Mutating a minibinder against a DUF3467 protein

The target is a DUF3467 domain-containing protein from unclassified Elusimicrobiota, possibly a single domain of it: MNDENPPLQIEIDDGVARGIYTNLALLTHSETEFILDFLFIQPQTPKTKVLTRLVTSPVHAKRLMTALADNIAKYEARFGTIAAAEPSAPPRPGVYQ

The starting design is a 74-residue minibinder: GPPFSYKEDSPITLVLNLPSKEFKLFIYIPSKGGKKDFIKKLKKRFEKEAKKYPKNAKFILEIAEAIIDYVNKN

Every structure here is predicted and every outcome comes from a model's scoring of the interface, so nothing is measured.

The site centres on target strand N23 to H29. The binder's first strand pairs with it through backbone hydrogen bonds, while its second helix covers target L24, L26 and the loop from I41 to P43. The binder's N-terminal loop reaches across to target E33, I35, R53 and V55. All mutations are in the binder, and each variant is made from and compared with the best design so far.

The first variant, F4Y+N17D, is expected to be a much weaker binder. In the starting design, binder F4 rests on target E33, I35 and V55, and binder N17 pairs with the backbone of target N23. The mutations add a hydroxyl and a negative charge, but the variant cannot be placed reliably, so neither can be singled out.

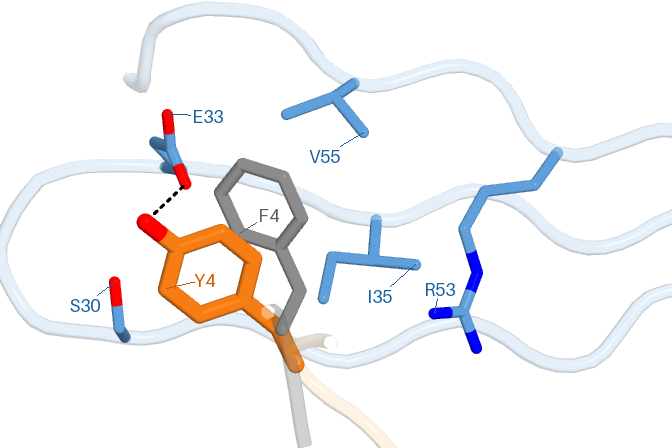
F4Y near target E33, I35, R53 and V55, with the old side chain gray, the new one orange and target residues blue. Throughout, dashed lines are the polar contacts of just the one model drawn; the text goes by what most predictions agree on, which may be fewer bonds.

With F23Y+F26K, computed binding goes down sharply. Both positions lie in the binder's second strand, where F23 has no lasting target contact and F26 leans on target A85. Both replacements are more polar, but the resulting pose is too uncertain to reveal a cause.

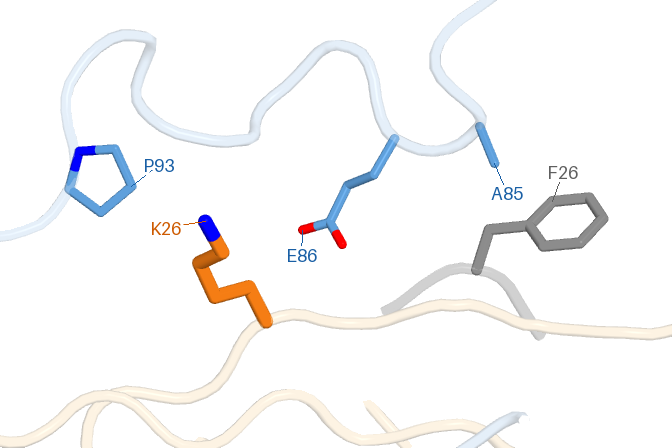
F26K laid onto the earlier design's pose, near target A85, E86 and P93.

F4I+I12M underperforms in silico. Binder I4 keeps the contacts with target I35 and V55 and the backbone hydrogen bond to target R53, but no longer reaches E33. Binder M12 only grazes target L27 and T28, as isoleucine does. Losing the broad aromatic ring may be the cost, though the two mutations are not separated.

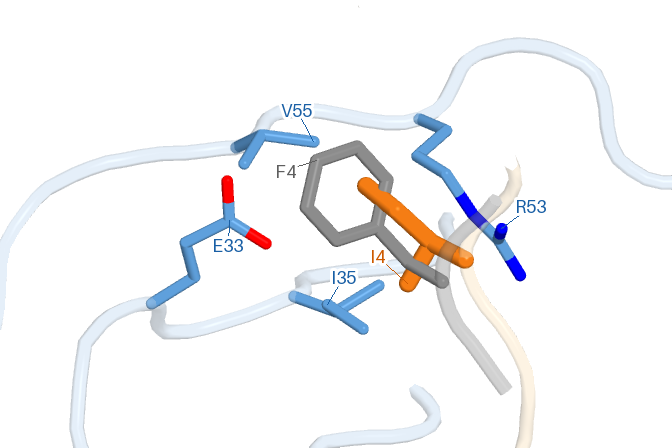
F4I beside target E33, I35, R53 and V55.

N17D+F26K+I63L outperforms the starting design in silico and becomes the best design so far. Binder D17 keeps the backbone pairing with target N23, and binder L63, in the second helix, still sits against target I41. Binder K26 trades a nonpolar contact with target A85 for a hydrogen bond to the backbone of target A83. Lysine's long, flexible side chain suits such a bond, but the credit belongs to the set: N17D and F26K each also appear in a much poorer variant.

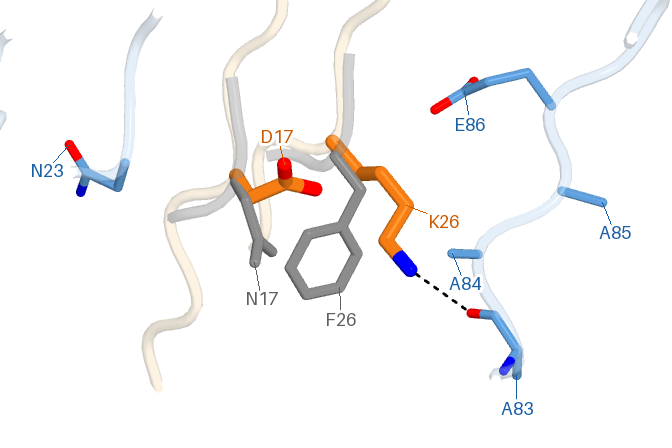
F26K and N17D with target N23 and A83 to E86.

The modelled interface deteriorates with V15I+L63P. Binder I15 still pairs with target A25, and binder P63 still meets target I41. Nearby, binder F59 leaves target I41 and Q42 for Q44, while binder L16 and D17 gain contact with target N23. Proline lacks the backbone hydrogen that a helix uses, so a distorted second helix is a plausible cause.

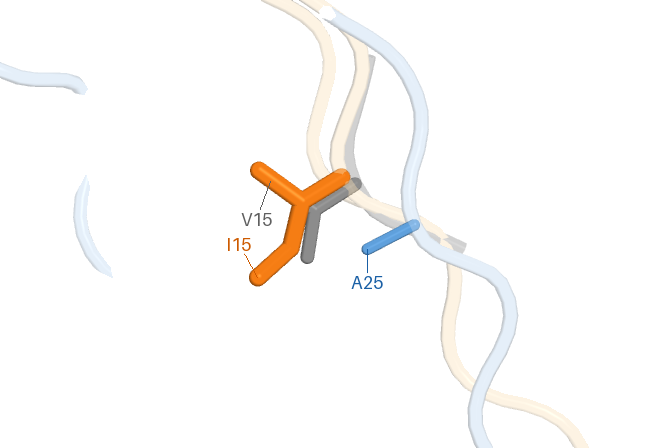
V15I next to target A25.

F4Y+P11E leaves computed binding about the same and is not kept. Binder Y4 reproduces phenylalanine's contacts, suggesting that either ring fits and that F4Y alone does not explain the first variant. Binder E11 keeps its backbone hydrogen bond to target T28. Binder positions 10 and 11 both let go of target H29, while binder D17 gains a backbone hydrogen bond to target N23.

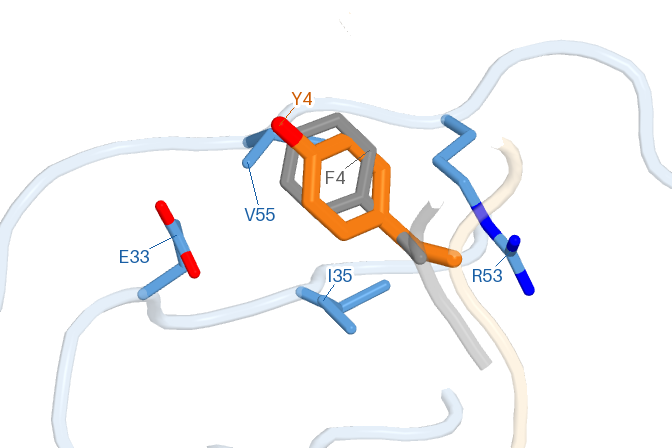
F4Y among target E33, I35, R53 and V55.

K7T+L16I is inferior by the score. Shortening binder K7 removes a loop contact with target S30. In the first strand, binder I16 holds on to target L24 but loses I41, and binder F59 loses that same partner. Isoleucine branches closer to the backbone than leucine and may fill this space less well, although either mutation could be responsible.

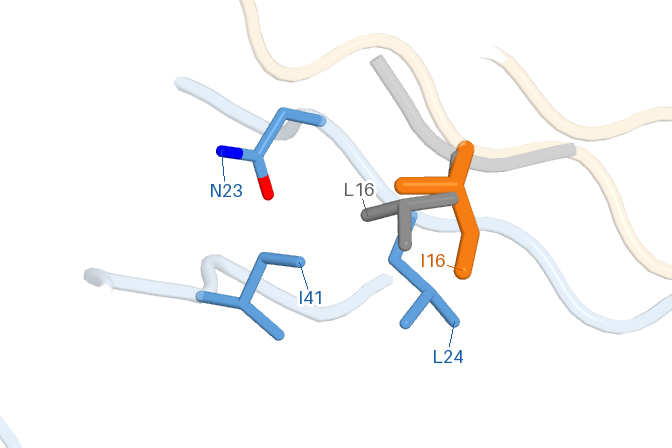
L16I with target N23, L24 and I41.

For P11E+D17G, computed binding goes down. The backbone bonds to target T28 and N23 survive, but binder E11 gives up target H29. Binder F4 also shifts toward target T28 and away from E33, R53 and V55. Since P11E is tolerated alongside F4Y, suspicion falls on glycine, whose flexibility may loosen the strand.

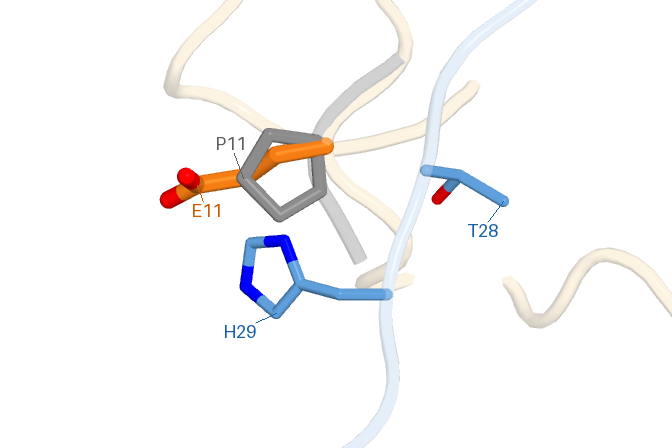
P11E beside target T28 and H29.

S5Y+I12Y+T13H underperforms badly in silico. Beforehand, binder S5 brushes target I35, binder I12 lies lightly against target L27 and T28, and binder T13 pairs with the backbone of target L27. Afterwards there is no dependable pose. The added rings might crowd the loop and the start of the strand, but their effects cannot be separated.

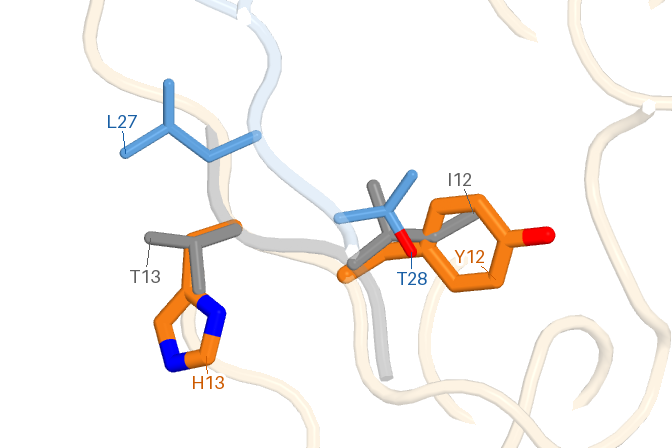
T13H and I12Y near target L27 and T28.

L14Y+F59M is expected to be a far weaker binder. The original residues cover two largely nonpolar patches: binder L14 lies on target L24 and L26, and binder F59 on target I41, Q42, P43 and P46. Tyrosine may be too large or polar for the first, and methionine too slender for the second, though no trustworthy pose is available to check this.

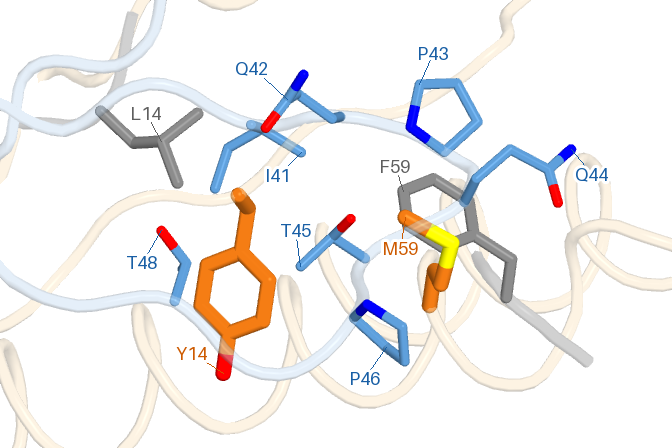
L14Y and F59M laid onto the earlier design's pose, with target I41 to P46 and T48.

F23Y alone is about level by the score and is not carried forward. Binder F23 rests on target P43 in the best design so far, and tyrosine only skims it. Close contact here seems dispensable, and the earlier collapse of F23Y+F26K apparently depends on the surrounding sequence.

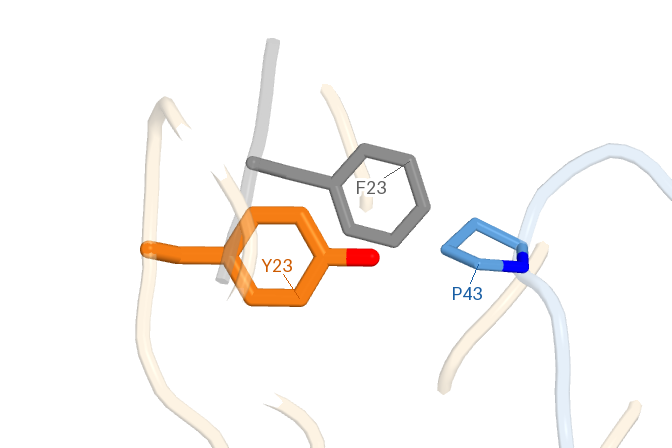
F23Y next to target P43.

With I12Q, the modelled interface deteriorates severely. Binder I12 has only glancing contact with target L27 and T28, yet the glutamine variant finds no convincing placement. The contacts do not explain this. Perhaps a hydrophobic side chain helps organize the loop leading into the first strand.

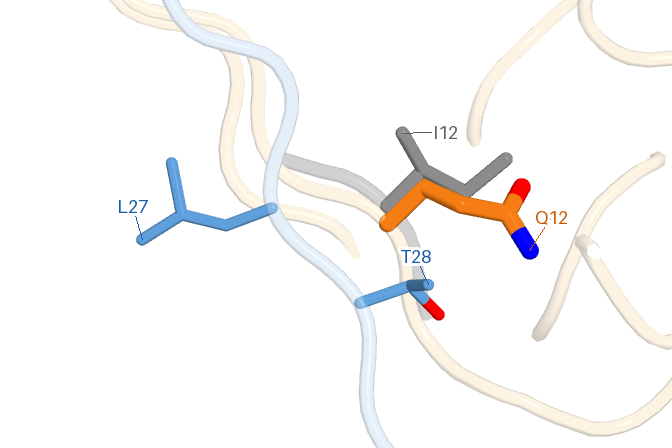
I12Q near target L27 and T28.

With P19E+K73N, computed binding goes up, and both mutations are kept. Neither binder position, 19 in the first strand or 73 in the second helix, has a persistent target contact before or after. Removing a strand proline or lowering the binder's positive charge could help, but the contacts offer no explanation.

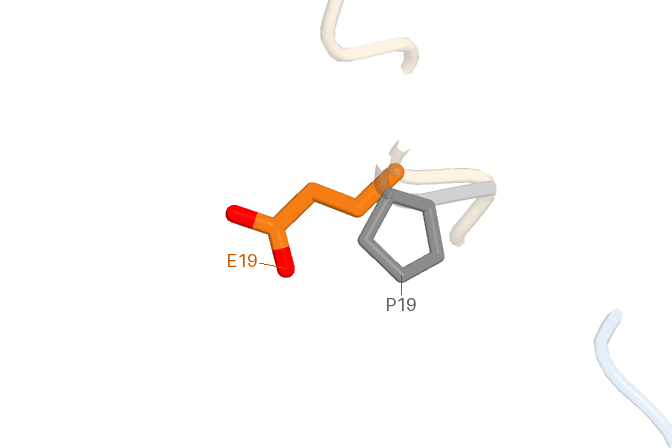
P19E, with no target residue close enough to be drawn.

F59K is far inferior by the score. Binder F59 spreads across target I41, Q42 and P43, whereas lysine scarcely reaches P43. Further along the helix, binder I67 and Y70 lose their packing against target L26 and D37, respectively. This single mutation suggests that a charged, flexible chain is a poor substitute for a flat hydrophobic face on this target loop.

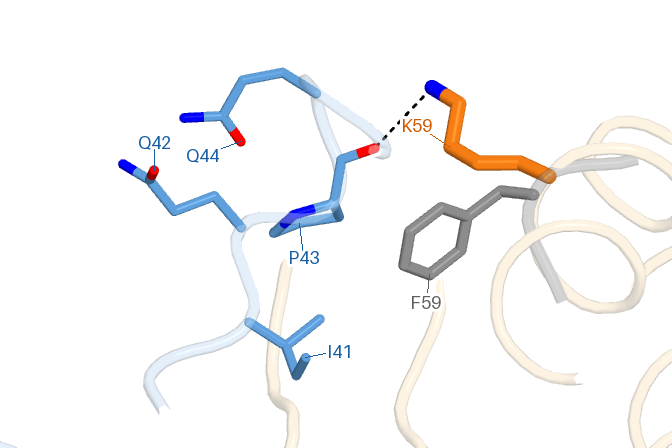
F59K with target I41, Q42, P43 and Q44.

Computed binding drops steeply with F4E+P11S+T13Y. Binder E4 loses all the steady contacts that phenylalanine makes, plausibly because a carboxylate suits neither the hydrophobic target I35 and V55 nor the acidic E33. Binder S11 and Y13 keep their backbone bonds. Binder S5 gains a hydrogen bond to target R53, but binder S10 and S11 lose target H29, and binder I67 loses target L26. F4E is the likeliest cause, though it is not isolated.

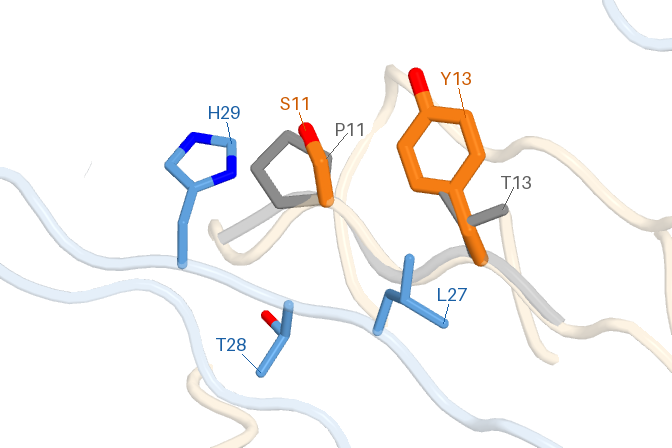
P11S and T13Y beside target L27, T28 and H29.

F59I underperforms by a wide margin in silico. Binder I59 retains target P43 but not I41 or Q42, and binder I67 and Y70 lose the same packing as with lysine. Being hydrophobic is apparently not enough at position 59, where the ring's size and shape seem to matter too.

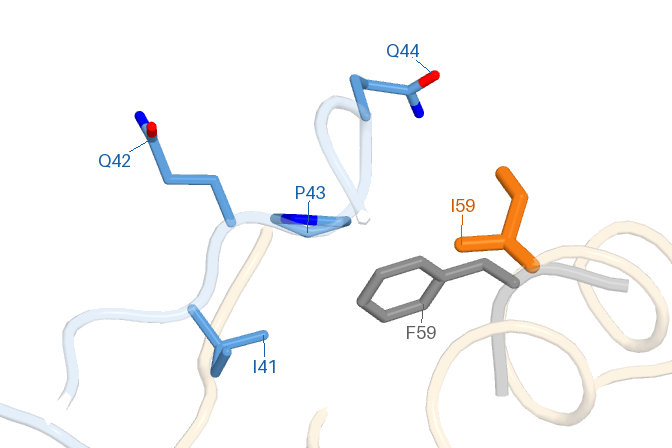
F59I with target I41, Q42, P43 and Q44.

L16P is expected to make a much weaker binder. Binder L16 sits against target L24, between the residues that pair with target A25 and N23. The proline variant has no reliable bound arrangement, perhaps because its constrained backbone disrupts the strand that forms those bonds.

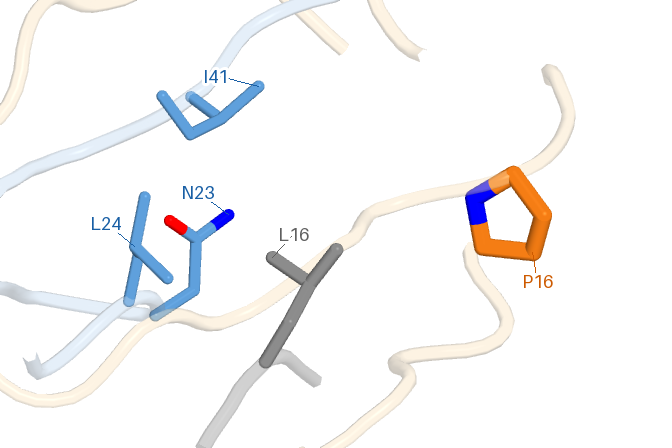
L16P laid onto the earlier design's pose, near target N23, L24 and I41.

Under T13F+F38Y, the modelled interface deteriorates greatly. Binder T13 pairs with target L27, and binder F38, in the first helix, only just meets target L26. The variant's placement is uncertain. Every variant with a ring at position 13 fares much worse, hinting that small, strand-friendly threonine fits better, but each carries other mutations too.

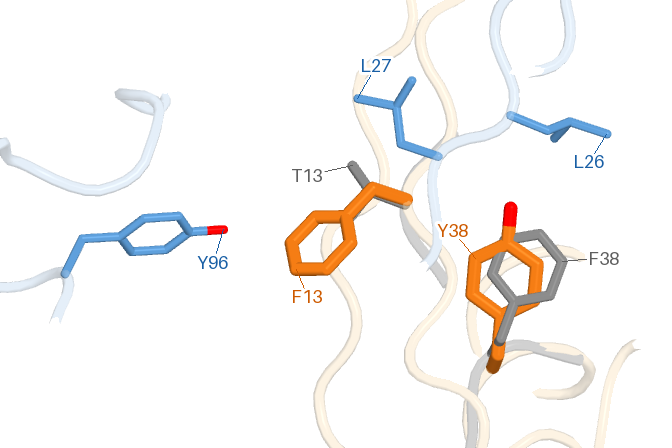
T13F and F38Y with target L26, L27 and Y96.

P30S is superior by the score and is kept. Binder position 30, in the second strand, has no stable target contact as either proline or serine, so the contacts do not account for the gain. Serine may let the strand adopt a more regular shape. Binder I67 loses target L26 here as well, suggesting that this loss alone does not explain the earlier declines.

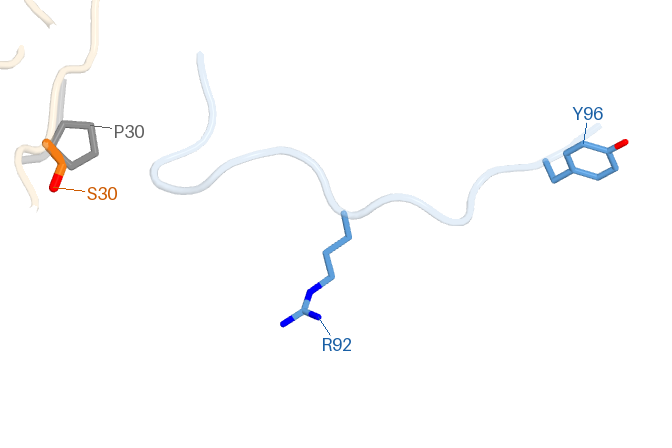
P30S near target R92 and Y96.

The best design overall carries N17D+P19E+F26K+P30S+I63L+K73N. Its interface is confidently predicted, and it is expected to be a much stronger binder than the start: GPPFSYKEDSPITLVLDLESKEFKLKIYISSKGGKKDFIKKLKKRFEKEAKKYPKNAKFILELAEAIIDYVNNN

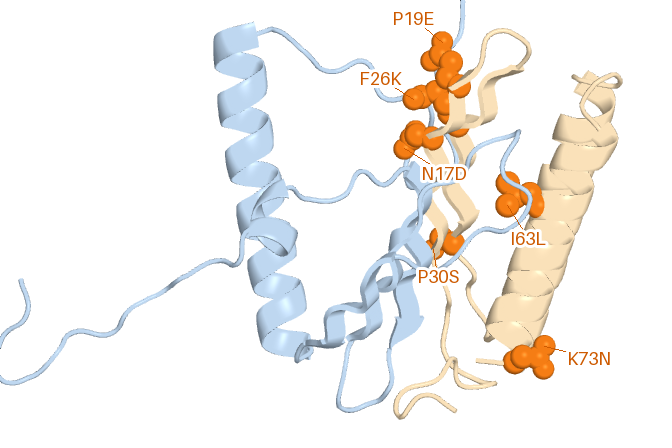
The final complex, with the target pale blue, the binder pale orange and side chains that differ from the start as orange spheres.

Against this target, the predictions favor a binder strand whose positions 13, 15 and 17 pair with the backbone of target L27, A25 and N23, with leucines at binder positions 14 and 16 covering the patch of target L24 and L26. They favor an aromatic ring at binder position 4 over target I35 and V55, phenylalanine at 59 against target Q42 and P43, and an aliphatic side chain at 63 on target I41. The final model also retains hydrogen bonds from binder Y6 and Y70 to target D37 and a salt bridge from binder R45 to target E86, although no variant tests those positions.

The predictions argue against replacing binder F59 with lysine or isoleucine, putting glutamine at 12, or placing proline in the middle of the pairing strand. Less certainly, they disfavor a negative charge at binder position 4, rings at 13, glycine at 17 and proline at 63. Beyond the direct contacts, they favor replacing the binder's strand prolines, as seen alone at position 30 and in combination at 19.